# Designing a minibinder against a CheW-like domain

The target was a CheW-like domain-containing protein from the Bacteroidota/Chlorobiota group.

Target sequence: MKSEEDKIISFLSFRLGKETFATNVSVTNKILQLPEITKVPNADKNMIGIINHHGNVLPVYDINQEMESGDNNYNKNTCVIILSVEDAGGESQFGLVVDEVLSVDEINENELLPPPKLGSNNNLKNIEAIFKKEDDFIMILNIEEVFKNINN

Starting binder sequence: QKLKEGSPLWEDKKGDKYLAHWGQRDKRPFYTLARFKPTDEPNVFELDKVKRVPKSEVKSKQDVIDLFNQ

Backbone model:
Amino acid sequence: MKSEEDKIISFLSFRLGKETFATNVSVTNKILQLPEITKVPNADKNMIGIINHHGNVLPVYDINQEMESGDNNYNKNTCVIILSVEDAGGESQFGLVVDEVLSVDEINENELLPPPKLGSNNNLKNIEAIFKKEDDFIMILNIEEVFKNINN
Amino acid sequence: QKLKEGSPLWEDKKGDKYLAHWGQRDKRPFYTLARFKPTDEPNVFELDKVKRVPKSEVKSKQDVIDLFNQ
Repeated sequence: MKSEEDKIISFLSFRLGKETFATNVSVTNKILQLPEITKVPNADKNMIGIINHHGNVLPVYDINQEMESGDNNYNKNTCVIILSVEDAGGESQFGLVVDEVLSVDEINENELLPPPKLGSNNNLKNIEAIFKKEDDFIMILNIEEVFKNINN
Repeated sequence: QKLKEGSPLWEDKKGDKYLAHWGQRDKRPFYTLARFKPTDEPNVFELDKVKRVPKSEVKSKQDVIDLFNQ
């Protein structure tokens, strides 16, 4: 029973404000430390700038809205995680500013729990699952929904 | 150097980056370890390997580096 159902998924965990989120490493396995972000005036409200990524423009977003921290200053632990999402024409990439990369965790698929109904300040579409680590719950982002929301 | 319960990314002399985060599963303490390697883009690092080891095998940041270089 266990061996046939034991699918292990690796998640990159990171902090946004006071909350911990995670993404599947299959959609984010690269991080950029100490990025030089080029500001873009009057872009989308979540877009903070762009980075030159291998000769291409990588848009960078900050989704930790003011209600989570009110802190919008970047520090020495700030990273950009590079996320891949598929759209109709292929793969798109974007950067997500995170306050700190925390861990890479291997989680058995059967340990995943459904997202909370009245949990964090995020809506349920942006969270696809949660897992428990010690006494904390880590929220797994639905990257396709996040990408859809920040591009609308 | 000694490990804390969660350490921010640290670098070895070759430029590889490491994470170590400890936890407990079924009352057994362990570390989840990750190594990131530099890419051809400056300051961009790519996840290389993930390991899970008993807490007793790791006392320092150097132990983590050694485990990945076995």

All structures here were computed, so every effect on binding is a prediction rather than a measurement.

## Candidate 1

The binder mutations K17->E + R52->P gave a large predicted loss against the baseline, the best design so far, which at this point was the starting binder. K17 had hydrogen-bonded to target Q33, and R52 to the backbone of target E106. The candidate could not be placed reliably on the target. Proline lacks the amide hydrogen needed for strand pairing, so it may have disturbed the binder's fourth strand.

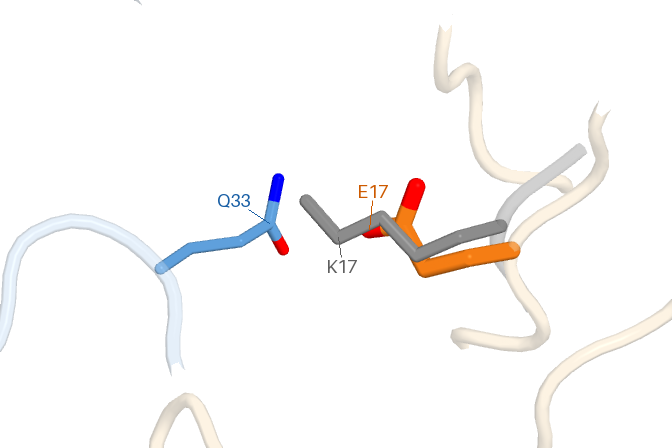
K17->E is shown near target Q33, with the old side chain gray, the new one orange and target residues blue. Only one of the repeated predictions is pictured each time, with dashes for its possible hydrogen bonds; the discussion ignores those that don't recur across predictions.

## Candidate 2

K17->Y + F36->W was predicted to bind worse. Besides replacing the lysine that bonded to target Q33, it enlarged F36, a third-strand residue resting on target I31 and V104. Tryptophan may have crowded this hydrophobic patch, but the modeled complex was too uncertain to tell.

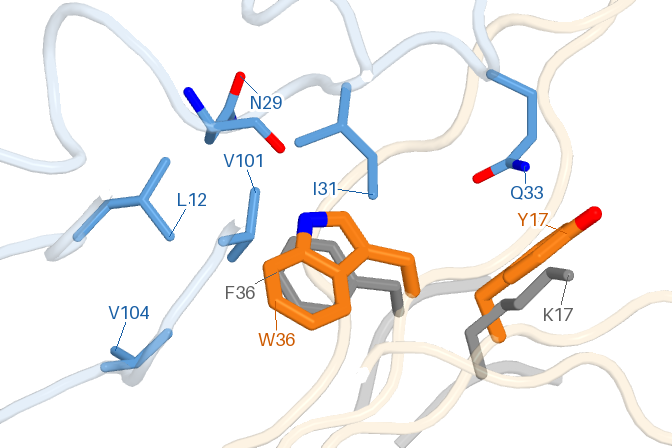
F36->W and K17->Y are shown with target residues including I31, Q33 and V104.

## Candidate 3

L9->F + D40->Y left predicted binding about the same. In its loop, F9 kept leucine's contact with target I31 and also reached V101. D40 had only grazed target H54, and tyrosine found no lasting partner. Binder Q24 lost its backbone hydrogen bond to target E134. The extra hydrophobic contact came with no net benefit.

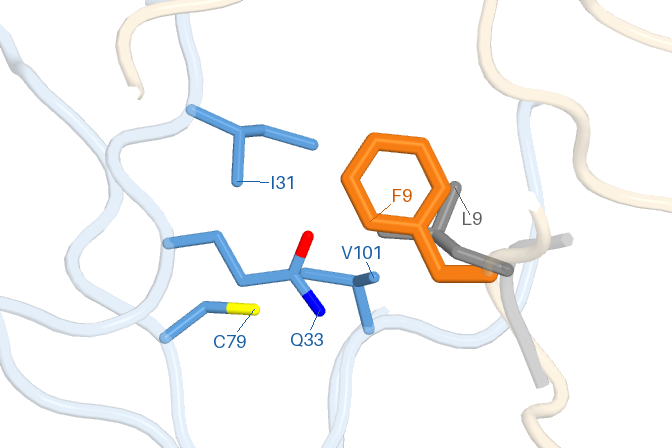
L9->F is shown with target I31, Q33, C79 and V101.

## Candidate 4

L19->H + E41->K + V44->I was predicted to impair binding severely. L19, in the second strand, had lain across target V101, L102 and S103. Loop residue E41 had hydrogen-bonded to target H53 and the H54 backbone, while V44 touched target K30 and L32. No dependable complex emerged. A more polar residue at 19 and a reversed charge at 41 were both plausible causes.

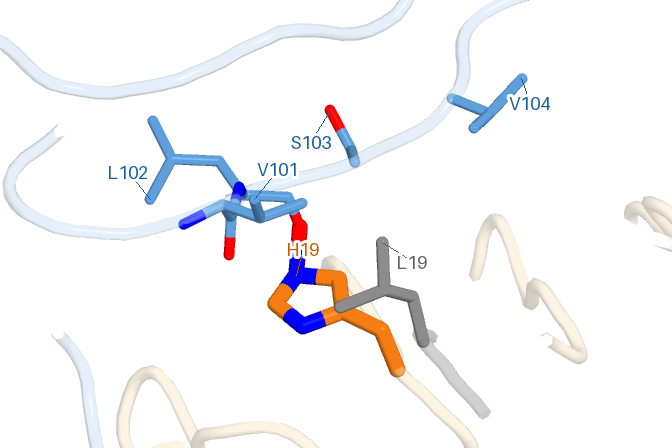
L19->H is shown beside target V101 through V104.

## Candidate 5

For K17->N + H21->D + E41->D, the predicted effect was negative. N17 lost the bond to target Q33. H21 had touched target S103 and hydrogen-bonded to K133, whereas aspartate formed a salt bridge with K133 but sat near the similarly charged D105. D41 still bonded to target H53 and H54.

Elsewhere, binder Q24 changed partners, R25 lost its salt bridge to target E111, and binder D26 approached target E134. Repulsion between acids may have outweighed the new bridge.

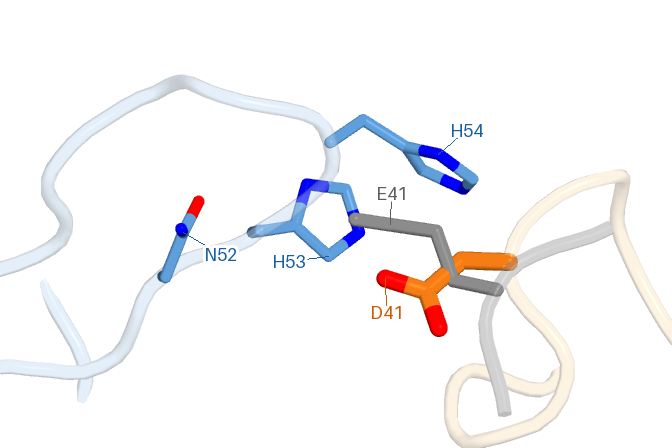
E41->D is shown with target N52, H53 and H54.

## Candidate 6

T32->V + N43->G was predicted to diminish binding. Third-strand T32 had scarcely reached target V104 and D105, while valine settled against E106. G43 preserved the backbone hydrogen bond to target Q33, and binder P8 gained packing, although Q24 lost its bond to target E134. These contacts did not clearly explain the loss.

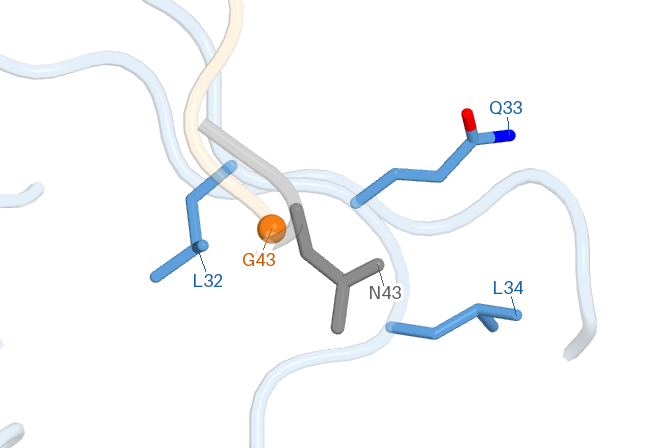
N43->G is shown with target L32, Q33 and L34.

## Candidate 7

A large predicted loss followed D40->T + L47->W. D40 had made little contact, but fourth-strand L47 had nestled against target V25, N29 and V104 and paired its backbone with N29. With no trustworthy placement to inspect, crowding by tryptophan was only a plausible explanation.

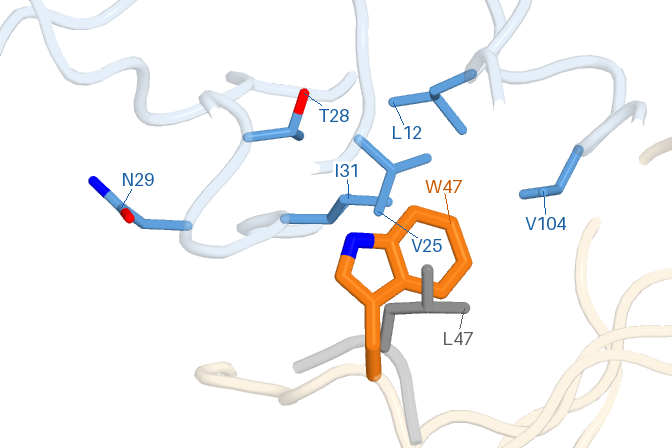
L47->W is shown with target residues including V25, N29 and V104.

## Candidate 8

P8->Y + F45->R was predicted to bind far worse. Loop residue P8 had only brushed target N77 and E100, while the backbone of F45, in the fourth strand, hydrogen-bonded to that of target I31. The candidate had no reliable binding position. Arginine could in principle make the same backbone bond, so the aromatic ring may have helped to hold the strand in place.

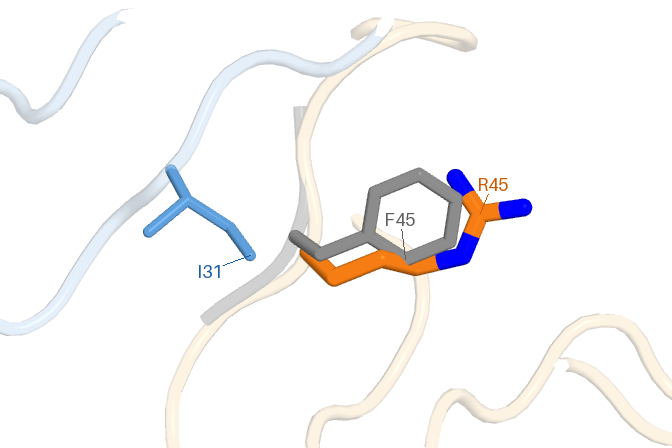
F45->R, laid onto the earlier design's pose, is shown beside target I31.

## Candidate 9

H21->K + G23->Q produced a predicted gain and became the new baseline. Both positions lay in the second strand. K21 kept the contact with target S103 but exchanged histidine's hydrogen bond to K133 for an unfavorable pairing of positive charges. G23 had hardly met target E134, whereas glutamine hydrogen-bonded to D105. Binder Q24 lost its bond to target E134.

A hydrogen-bond donor and a positive charge may have suited the acidic surface around target D105, though neither mutation was tested alone.

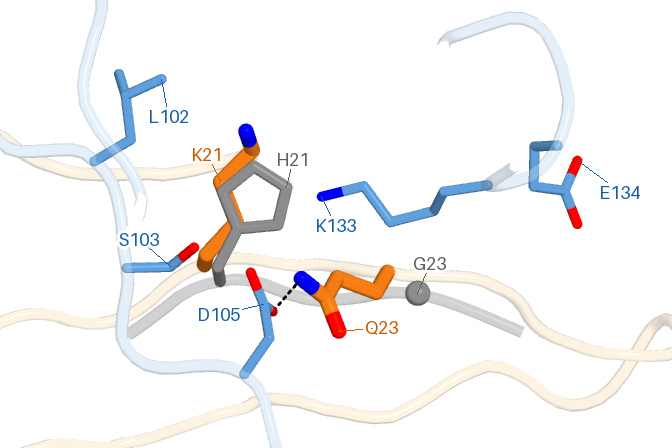
H21->K and G23->Q are shown with target residues including S103, D105 and K133.

## Candidate 10

Against this baseline, P8->G + W10->Q + L47->F was predicted to impair binding. G8 gave up proline's packing against target N77, and neighboring L9 lost target I31. Position 10 made no stable contact before or after, and F47 reproduced leucine's contacts. Since binder F36 and R52 gained interactions, the contacts gave a mixed picture. Removing W10 might have weakened the binder's own fold.

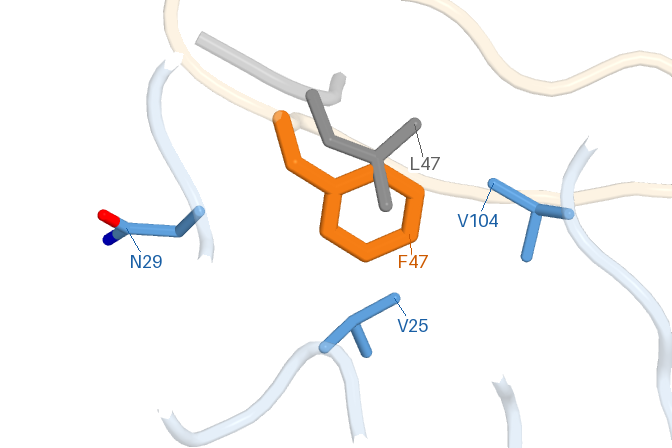
L47->F is shown with target V25, N29 and V104.

## Candidate 11

The predicted effect of K17->A + P42->G + F45->L was strongly negative. Alanine could not replace the side-chain bond to target Q33, and glycine removed a rigid loop residue that had lightly touched target L32. Position 45, paired with target I31, again lost its ring. The modeled complex was too uncertain to separate these effects.

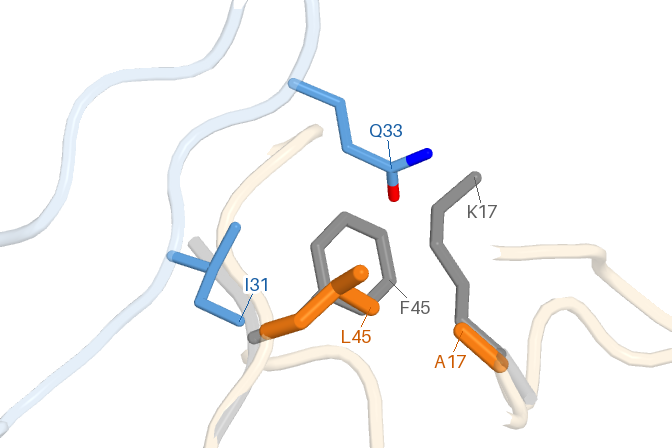
F45->L and K17->A are shown with target I31 and Q33.

## Candidate 12

N43->S + E46->D brought a predicted loss. S43 kept the backbone bond to target Q33. Fourth-strand E46 had hydrogen-bonded to target N29 and lain against K30, while the shorter aspartate made only a salt bridge with K30. Binder V44 gained contacts with target L32 and H53. Glutamate's reach may have mattered, or asparagine may have better supported the loop's shape.

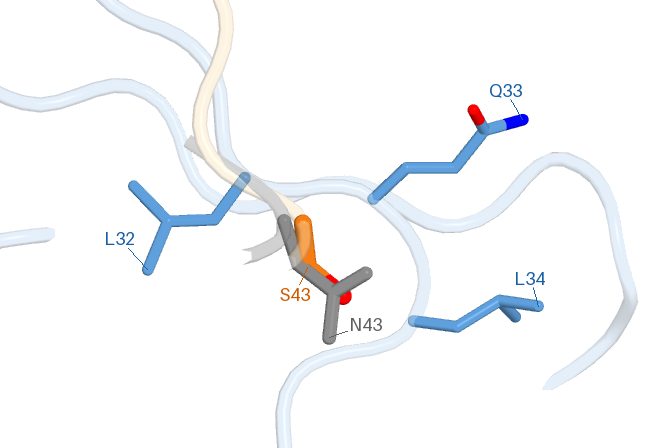
N43->S is shown with target L32, Q33 and L34.

## Candidate 13

K17->A + N43->I was predicted to diminish binding sharply. Both residues lost their hydrogen bonds to target Q33, although I43 and binder V44 now touched target L32. Isoleucine's branched side chain may have disfavored the loop shape needed for backbone pairing, which glycine and serine had preserved.

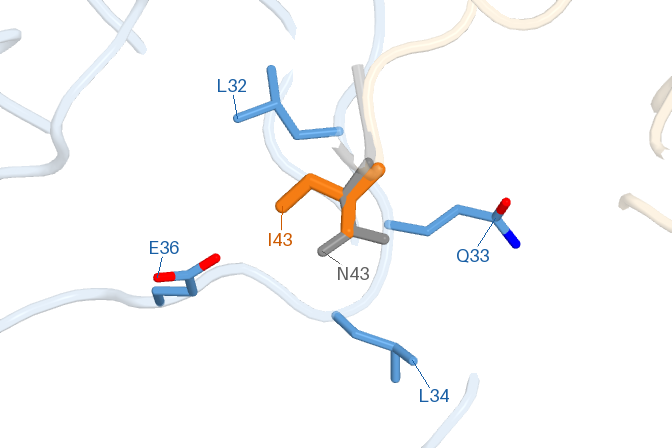
N43->I is shown with target L32, Q33, L34 and E36.

## Candidate 14

Q23->A + R25->K + E41->D made no appreciable difference to predicted binding. A23 lost the bond to target D105, and K25 kept the salt bridge to target E111 without arginine's packing on F131. D41 now only skimmed target H53 and H54, and binder N43 lost its bond to target Q33. New packing by binder V44 on target L32, H53 and I82 may have compensated. The lost hydrogen bonds were apparently dispensable in this combination.

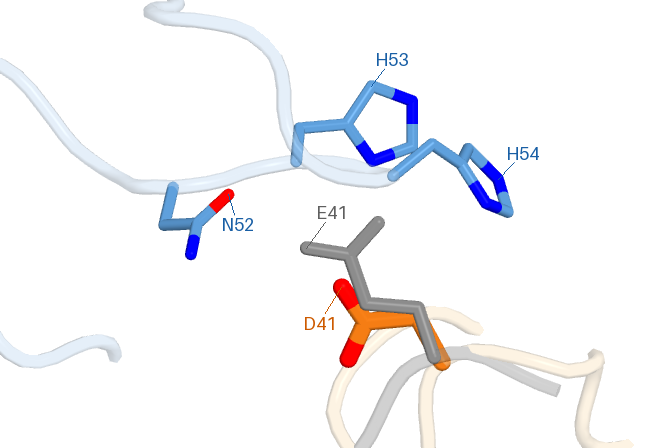
E41->D is shown beside target N52, H53 and H54.

## Candidate 15

F36->L + F45->G was predicted to bind much worse. It removed two aromatic rings near target I31, which F36 had contacted through packing and F45 through backbone pairing. No convincing complex was found. Reduced hydrophobic bulk and a more flexible strand could each have contributed.

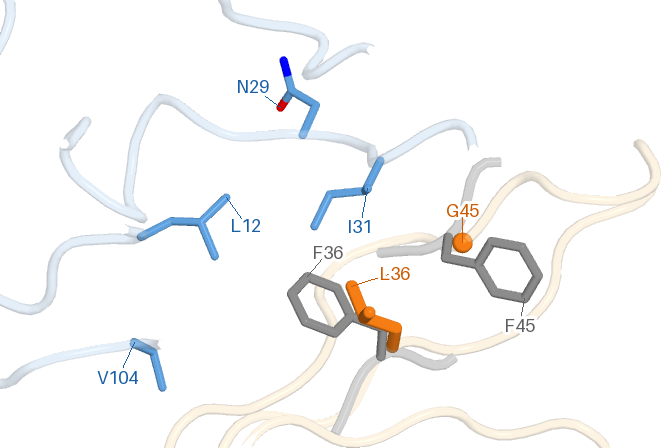
F45->G and F36->L are shown with target L12, N29, I31 and V104.

## Candidate 16

L9->F + R25->K + A34->K gave a large predicted loss. The original residues had contacted target I31, E111 and V104, respectively, but the candidate could not be positioned with confidence. The first two mutations had appeared in neutral candidates, so suspicion fell on A34->K, which put a long, charged side chain where a methyl group had met valine.

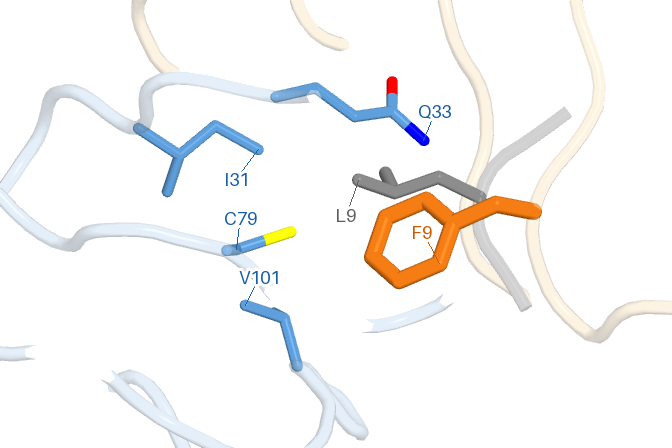
L9->F, laid onto the earlier design's pose, is shown with target I31, Q33, C79 and V101.

## Candidate 17

P8->G + T32->V + F45->W was predicted to boost binding greatly and became the baseline. G8 traded packing on target N77 for a backbone hydrogen bond to L102, as expected of a residue that has the amide hydrogen proline lacks. Binder S7 also paired with that leucine. V32 rested on target V104 and E106, and W45 kept the backbone bond to target I31 while adding packing against Q33.

Binder L9 reached target V101 and K21 reached D105, although the Q23 bond to target D105, the E46 bond to N29 and L47's contact with V104 disappeared. P8->G and T32->V had each appeared in a predicted loss, so the gain could reflect W45, the combination, or the absence of their earlier companions.

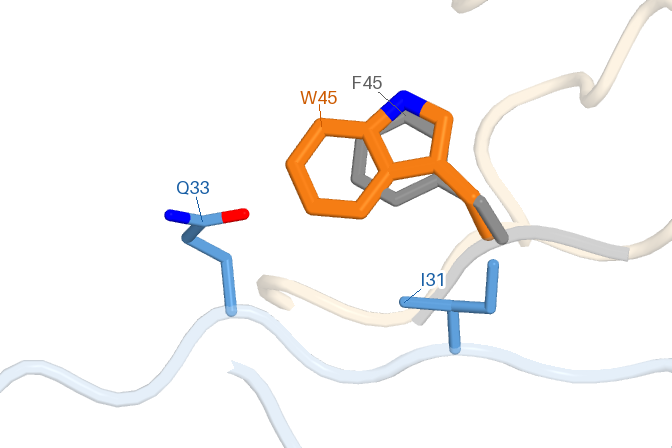
F45->W is shown with target I31 and Q33.

## What the predictions favor

Candidate 17 was the best design overall, predicted to bind far better than the start. It carried P8->G + H21->K + G23->Q + T32->V + F45->W.

Final binder sequence: QKLKEGSGLWEDKKGDKYLAKWQQRDKRPFYVLARFKPTDEPNVWELDKVKRVPKSEVKSKQDVIDLFNQ

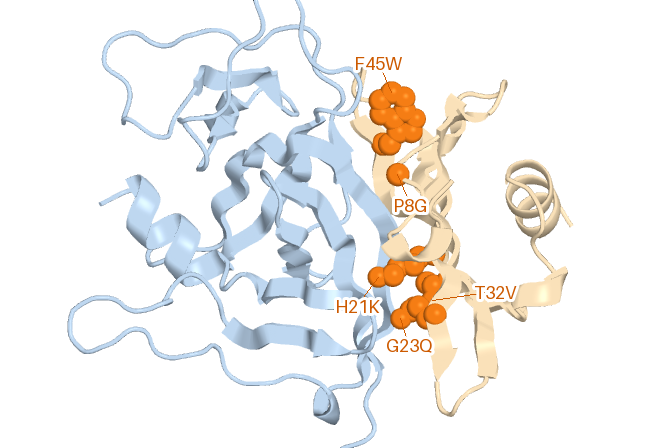
The final complex is shown with the target pale blue, the binder pale orange and the mutated side chains as orange spheres.

The predictions favored backbone pairing along two stretches of the target: binder N43, W45 and L47 with target Q33, I31 and N29, and binder S7 and G8 with target L102. Hydrophobic side chains covered the surface between them, with binder L9 and F36 on target I31, L9 and L19 on V101, and V32, A34 and V50 on V104.

Long polar side chains suited the edges. Binder K21, R25 and R52 formed salt bridges with target D105, E111 and E106, respectively, while binder E41 bonded to target H53 and H54.

Because mutations always came in groups, the cautions remain inferences. The predictions favored keeping an aromatic residue at binder position 45, a small one at 34 and asparagine at 43. They also favored retaining K17, although it made no steady contact in the final model. They argued against tryptophan at 36 or 47, proline at 52, and added charge against the target's hydrophobic patch.